Side-chain replacements in a minibinder against an NYN domain-containing protein

The starting design was a 94-residue minibinder modelled against an NYN domain-containing protein from Alphaproteobacteria. Its two helices lay against a largely helical face of the target, and its fourth strand met a target strand. All structures and outcomes described here were computed, and none was confirmed by experiment.

Target sequence: MFYKDENLALFIDGPNFYSTARALQFDVDYKRLLEAFQTKGRLLRASYFTPLADTDDHVAIRPLVDWMQYNGWNVVTKPAKVFEAEDGRKRIKGNTDIEMAVEVMKLAPAIAHAVLFTGNRDFTPLVTFLQERGTRVTVVSSMRTQPPMIADDLRRAADAFVELDTLRDAIARKARDGAAA

Starting design: MSEIRKLVFDTLIKAAKKFSDLDDYEETDNVIRRFITFRGNKYFLSVEKDEEDGEYYVEATPVINGEIEEEALDNSALLRFVIDLFAELEKEEQ

Predicted complex (target, then binder):
Amino acid sequence: MFYKDENLALFIDGPNFYSTARALQFDVDYKRLLEAFQTKGRLLRASYFTPLADTDDHVAIRPLVDWMQYNGWNVVTKPAKVFEAEDGRKRIKGNTDIEMAVEVMKLAPAIAHAVLFTGNRDFTPLVTFLQERGTRVTVVSSMRTQPPMIADDLRRAADAFVELDTLRDAIARKARDGAAA
Amino acid sequence: MSEIRKLVFDTLIKAAKKFSDLDDYEETDNVIRRFITFRGNKYFLSVEKDEEDGEYYVEATPVINGEIEEEALDNSALLRFVIDLFAELEKEEQ
């Protein structure tokens, strides 16, 4: 699955991955996540993609984004915007899926292995794009949540699927001293 | 400001111009709107830079029987559409 002499890149669909970890009832330590994959290959890029809401009261992600920007992550954000459509309905624009897909496609010639942290079936064409160009694709998500966060067609398309719960010991935030006793 | 955001915008502009039908529709410093034909299907593509936040926004709406449909592609269909456009443009740069 992983080869230490290969260029490897991580791409995290922030909202999807955050929801997956929360459904598994653990918090991800993004320093430990980076370290875990640095031992698996030549880690070329680690990117985290998330929209940011206009108000901090409704988004817990801002402290994480701030920390990541100083700690080895390429963070791509986009404001979530509310606008009024011609029919008078309020619409929200502000996902980063296009930005994620384009970065992955741009980096594909430089990497042998892409690890996509998402369960969203809409990335299935991206998996095909990579495979047609000789980039292996691992998808990280979960079958152990209810409902499962991983879409079946995305899992079937990937070269490998990694159940997020199996990474818990390596990437979860550690309990404080009391748990270690 | 991100390099990737500029890349998204520049690539969508290339696609708009490459797959455009004969008539341009609208082009300003911040907005490109074009009728395009991609893989046998017609779309009204709108790419706009919002002056307040500096971000790029894209919509593609199917055109059926010469009429722009009421609803643009949802996020799922738009993502797949963009991936396909980038893939086609990449082949030509080789």

The binder's second helix covered target Ile98, Met105, Phe123 and Phe129 and formed salt bridges with target Asp122 and Arg133. Its first helix rested on target Val102, while binder Asp50 and Asp53 paired with target Lys81. Each design was made from, and compared with, the best one so far, termed the parent.

V8M/D50Y/E90I was predicted to make binding no different. Binder Met8 kept target Ile98 but exchanged Val102 for Glu99. Binder Tyr50 and Ile90 gave up salt bridges to target Lys81 and Arg133, although Ile90 stayed against target Phe129. Either these bridges contributed little or their loss was offset. The parent was retained.

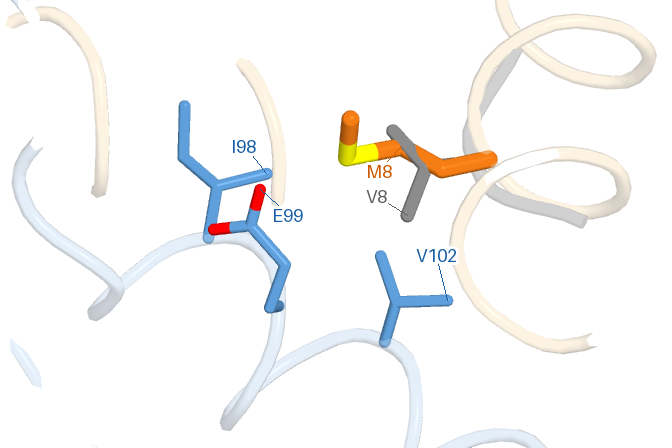
V8M with target Ile98, Glu99 and Val102, showing the old side chain in gray, the new one in orange and target residues in blue. Each close-up shows one of several predicted models, with close polar atoms joined by dashes; some don't hold up in repeat predictions, and the text doesn't count them.

The E48Y/Y56V variant showed improved predicted binding and became the parent. Binder position 48, in the third strand, had no stable target contact before or after. In the fourth strand, Val56 preserved the backbone hydrogen bond to target Lys78, against which binder Tyr57 now packed. Valine favors strand conformations and may have steadied this pairing, but neither replacement was tested alone.

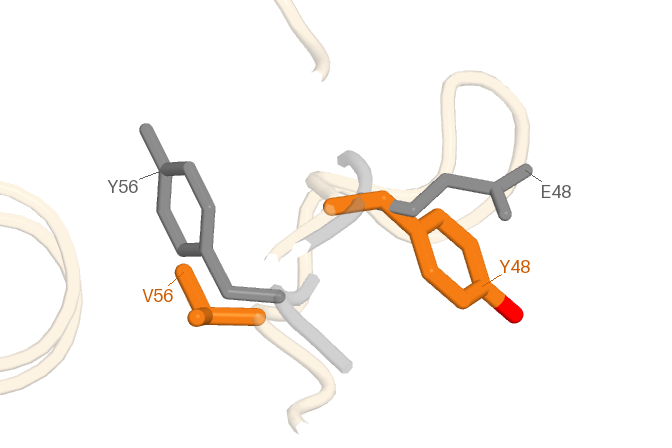
Y56V and E48Y, with no target residue near enough to be drawn.

Bearing I4L, the binder was expected to bind with unchanged strength, and the replacement was set aside. In the first helix, Leu4 touched target Val76, Glu99 and Glu103, as isoleucine had, and added Val102, while binder Val8 lost target Glu99. The site appeared to accept either aliphatic shape.

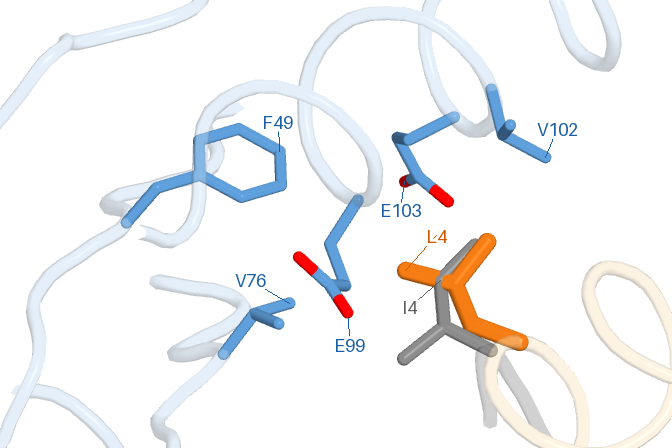
I4L with target Phe49, Val76, Glu99, Val102 and Glu103.

On this prediction, L78E/I83V/F86Y would make binding much weaker, so the parent stood. In the second helix, Glu78 placed a charge where leucine had met the nonpolar target Ile98. The shorter binder Val83 lost target Ala101 and Leu126, and both it and binder Tyr86 gained target Phe129. The salt bridge from binder Arg80 to target Asp122 also disappeared. Poorer hydrophobic packing was a plausible cause, though the share of each replacement was unknown.

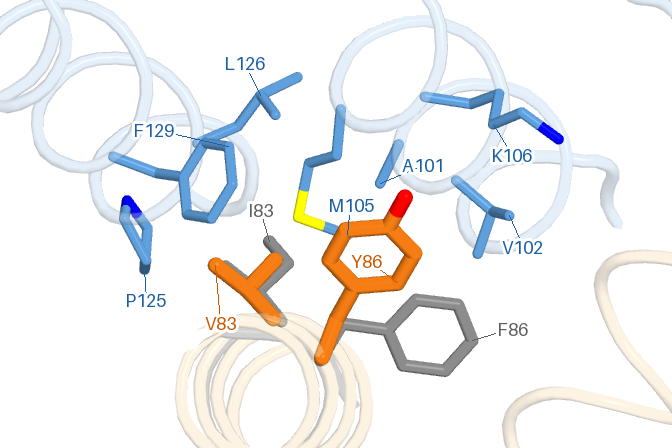
I83V and F86Y with target residues including Ala101, Met105, Leu126 and Phe129.

The I4Y variant showed reduced binding in the model and was dropped. Binder Tyr4 kept target Val76 and Glu99 and formed a hydrogen bond to the backbone of target Thr77, but lost target Glu103. Since leucine had been tolerated, the larger, more polar ring probably fitted less well, despite its new bond.

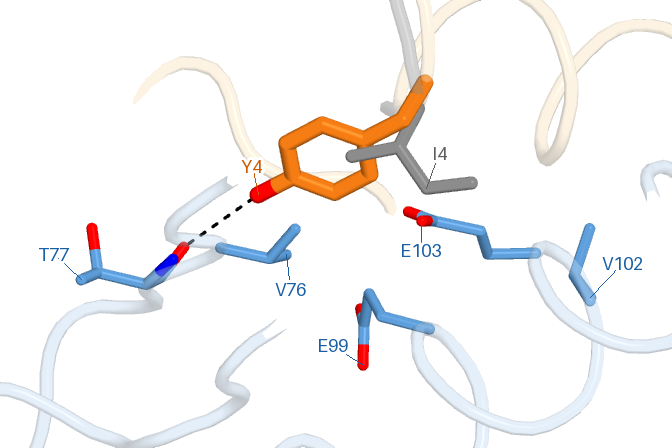
I4Y with target Val76, Thr77, Glu99, Val102 and Glu103.

With E55D/F86V/E90L, the binder was predicted to bind more strongly, and all three replacements were carried forward. Binder Asp55 still lay against target Lys78 and Pro79, without the longer glutamate's close approach to the like-charged target Glu99. Binder Val86 kept target Met105. Binder Leu90 gave up the bridge to target Arg133 and lay on Met105, Lys106 and Phe129, while binder Thr11 gained target Val102. Reduced repulsion and closer nonpolar packing may both have contributed.

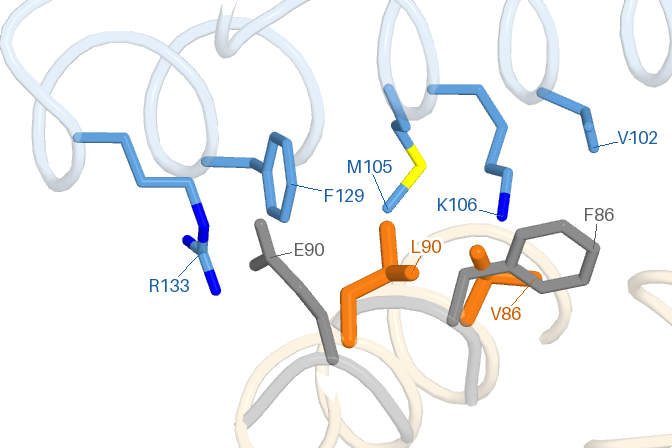
E90L and F86V with target Val102, Met105, Lys106, Phe129 and Arg133.

I13S was computed to make binding stronger, and this design became the parent. Neither isoleucine nor serine at this first-helix position made a lasting target contact, although binder Val58 newly reached target Ile98. An adjustment within the binder was possible, but the contacts at position 13 did not explain the gain.

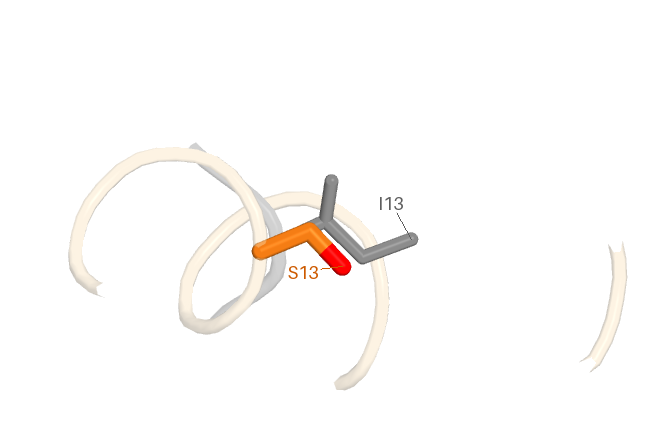
I13S, with no target residue within drawing distance.

The D53T/D55F/V86I variant showed essentially unchanged predicted binding and was not kept. In the binder's loop, Thr53 lost target Pro79 and the salt bridge to target Lys81. Binder Phe55 and Ile86 kept their predecessors' partners, while binder Thr11 and Leu90 parted from target Val102 and Met105, respectively. The larger nonpolar side chains may have compensated, though they found no new partners.

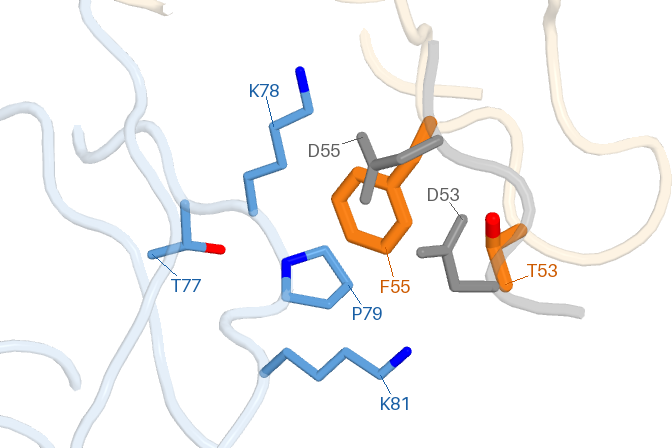
D55F and D53T with target Thr77, Lys78, Pro79 and Lys81.

Carrying S76H/V82F/L90D, the binder was expected to bind far less strongly, and the parent remained. Binder His76 preserved the hydrogen bond to target Asp122. Binder Phe82 extended beyond target Ile98 to Val102 and Met105, while binder Thr11 lost its contact with Val102. Binder Asp90 traded packing on target Met105 and Phe129 for a salt bridge with Arg133. Crowding at position 82 or lost nonpolar cover at position 90 could have accounted for the decline.

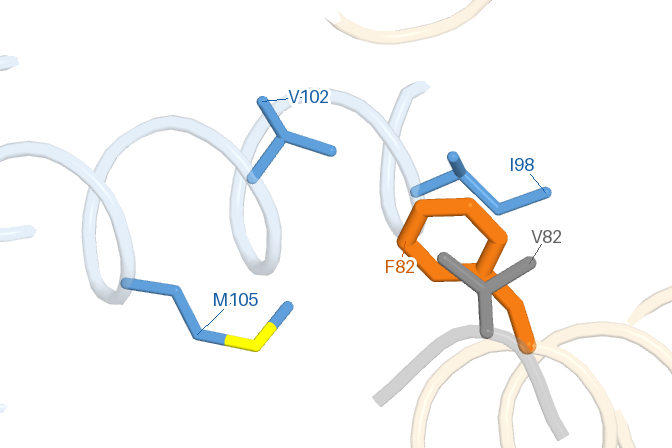
V82F with target Ile98, Val102 and Met105.

According to the prediction, D55A would make binding no different, and it was not adopted. Binder Ala55 kept target Lys78 but no longer reached Pro79. Neither that contact nor the negative charge appeared necessary at this strand position.

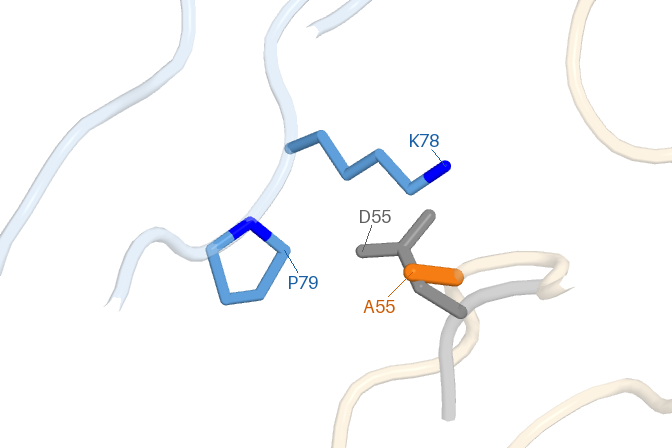
D55A with target Lys78 and Pro79.

The D50T/L79F/A87L variant showed greatly reduced binding in the model and was discarded. Binder Thr50 lost the bridge to target Lys81. Binder Phe79 added target Ala101 to leucine's partners, Asp97, Ile98, Asp122 and Phe123, and binder Leu87 spread from target Phe129 onto Met105 and Pro125. Binder Tyr57 gained a hydrogen bond to the target backbone, but Thr11, Asp53 and Leu78 lost packing contacts. The added bulk may have kept the second helix from seating closely.

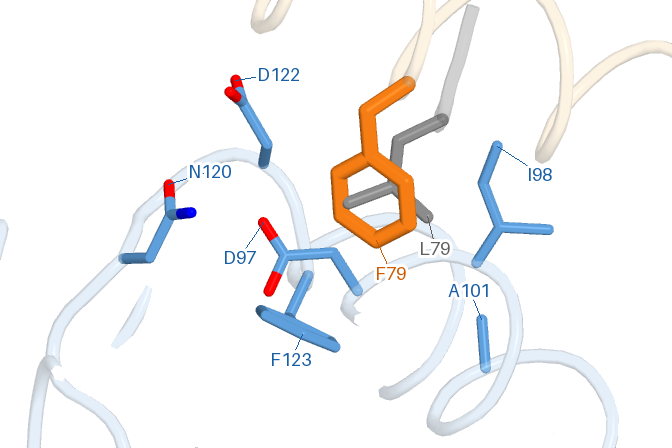
L79F with target Asp97, Ile98, Ala101, Asn120, Asp122 and Phe123.

Bearing D53T/V56Y/R80K, the binder was predicted to bind less strongly, so the parent was kept. Binder Lys80 maintained arginine's bridge to target Asp122, whereas Thr53 again lost target Pro79 and Lys81. The restored binder Tyr56 only grazed target Lys78, without the backbone hydrogen bond, and binder Val58 left target Ile98. This was consistent with valine supporting the strand pairing, although tyrosine had made that bond in the starting design and its effect was not isolated.

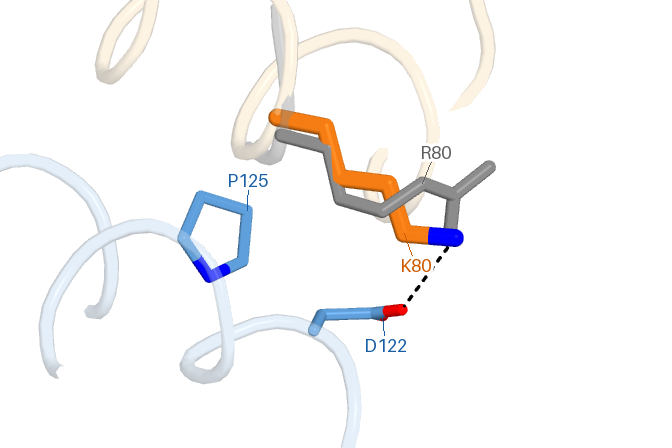
R80K with target Asp122 and Pro125.

D84E/L90H was computed to leave binding about the same and was not carried forward. Binder Glu84 settled against target Pro125, which aspartate had only brushed, and binder Ile83 gained target Phe123. Binder His90 kept target Phe129 but lost Met105. These gains and losses may have balanced.

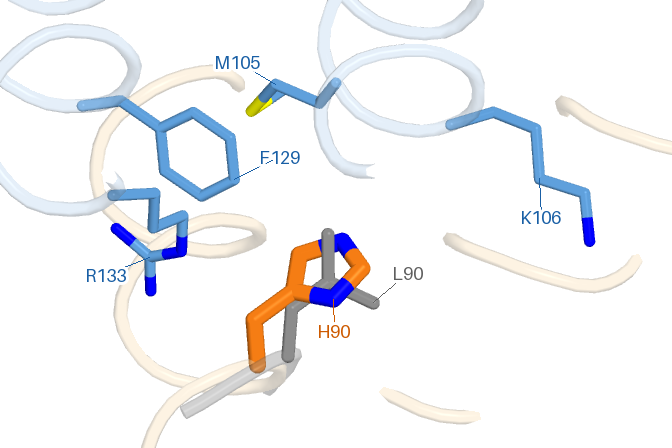
L90H with target Met105, Lys106, Phe129 and Arg133.

The S76H variant showed unchanged predicted binding, and serine was retained. Both side chains formed a hydrogen bond to target Asp122, and histidine's additional packing there brought no evident benefit. The earlier decline with S76H/V82F/L90D therefore probably arose from V82F, L90D or both.

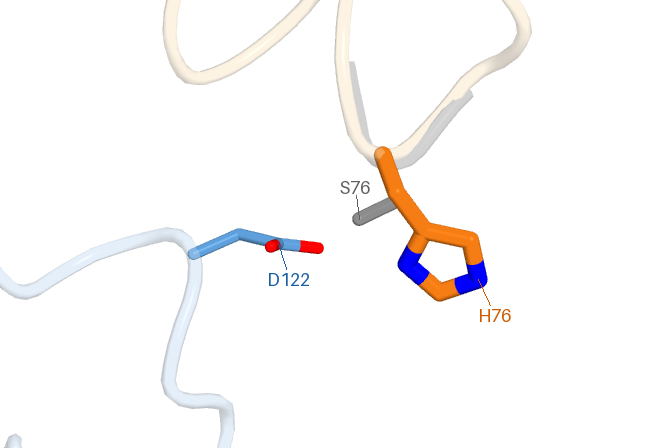
S76H with target Asp122.

With D53Q/L79Y/K91E, the binder was expected to bind much less strongly, and the design was dropped. Binder Gln53 lost the bridge to target Lys81, while binder Glu91 formed one with target Arg133. Binder Tyr79 added target Ala101, as phenylalanine had. Binder Arg5 gained a hydrogen bond to the backbone of target Thr77, but binder Val56 lost its hydrogen bond to target Lys78, and Tyr57 its packing there. Both designs with a ring at position 79 thus fared poorly, suggesting a site sized for leucine, although each carried other replacements.

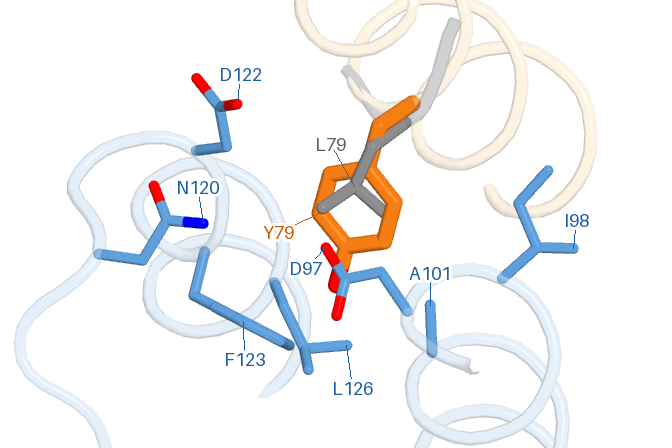
L79Y with target residues including Asp97, Ile98, Ala101, Asp122 and Phe123.

The best design overall was the one produced by I13S, which carried I13S/E48Y/E55D/Y56V/F86V/E90L. Its predicted binding was far better than that of the starting design, and its interface was modelled with confidence.

Final design: MSEIRKLVFDTLSKAAKKFSDLDDYEETDNVIRRFITFRGNKYFLSVYKDEEDGDVYVEATPVINGEIEEEALDNSALLRFVIDLVAELLKEEQ

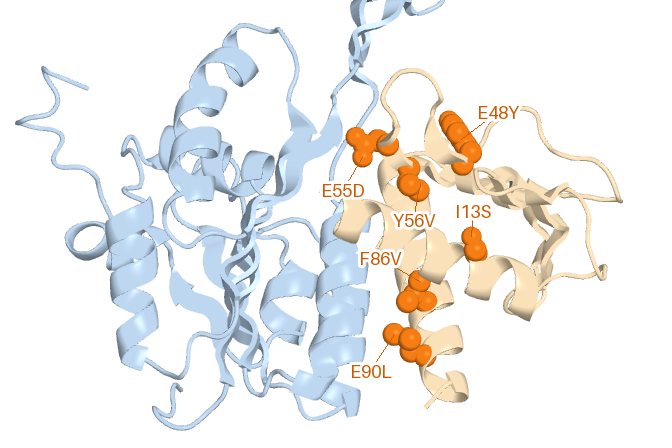
The final complex, with the target in pale blue, the binder in pale orange and side chains that differ from the start as orange spheres.

Taken together, the predictions favored an aliphatic face on the binder's second helix. Binder Leu78, Leu79 and Val82 surrounded target Ile98, binder Ile83 reached target Ala101 and Leu126, and binder Val86, Ala87 and Leu90 covered target Met105 and Phe129. Around this core, they favored isoleucine or leucine at binder position 4, serine over isoleucine at 13, and valine at 56, introduced alongside Tyr48, with its backbone bonded to target Lys78. Target Asp122 was met by a hydrogen-bonding side chain at binder position 76 and a positive one at 80, and target Lys81 by aspartates at 50 and 53, while position 55 was permissive. The predictions disfavored tyrosine at binder position 4 and, on the evidence of combined replacements only, aromatic rings at 79 or 82, a shorter side chain at 83, glutamate at 78 and aspartate at 90.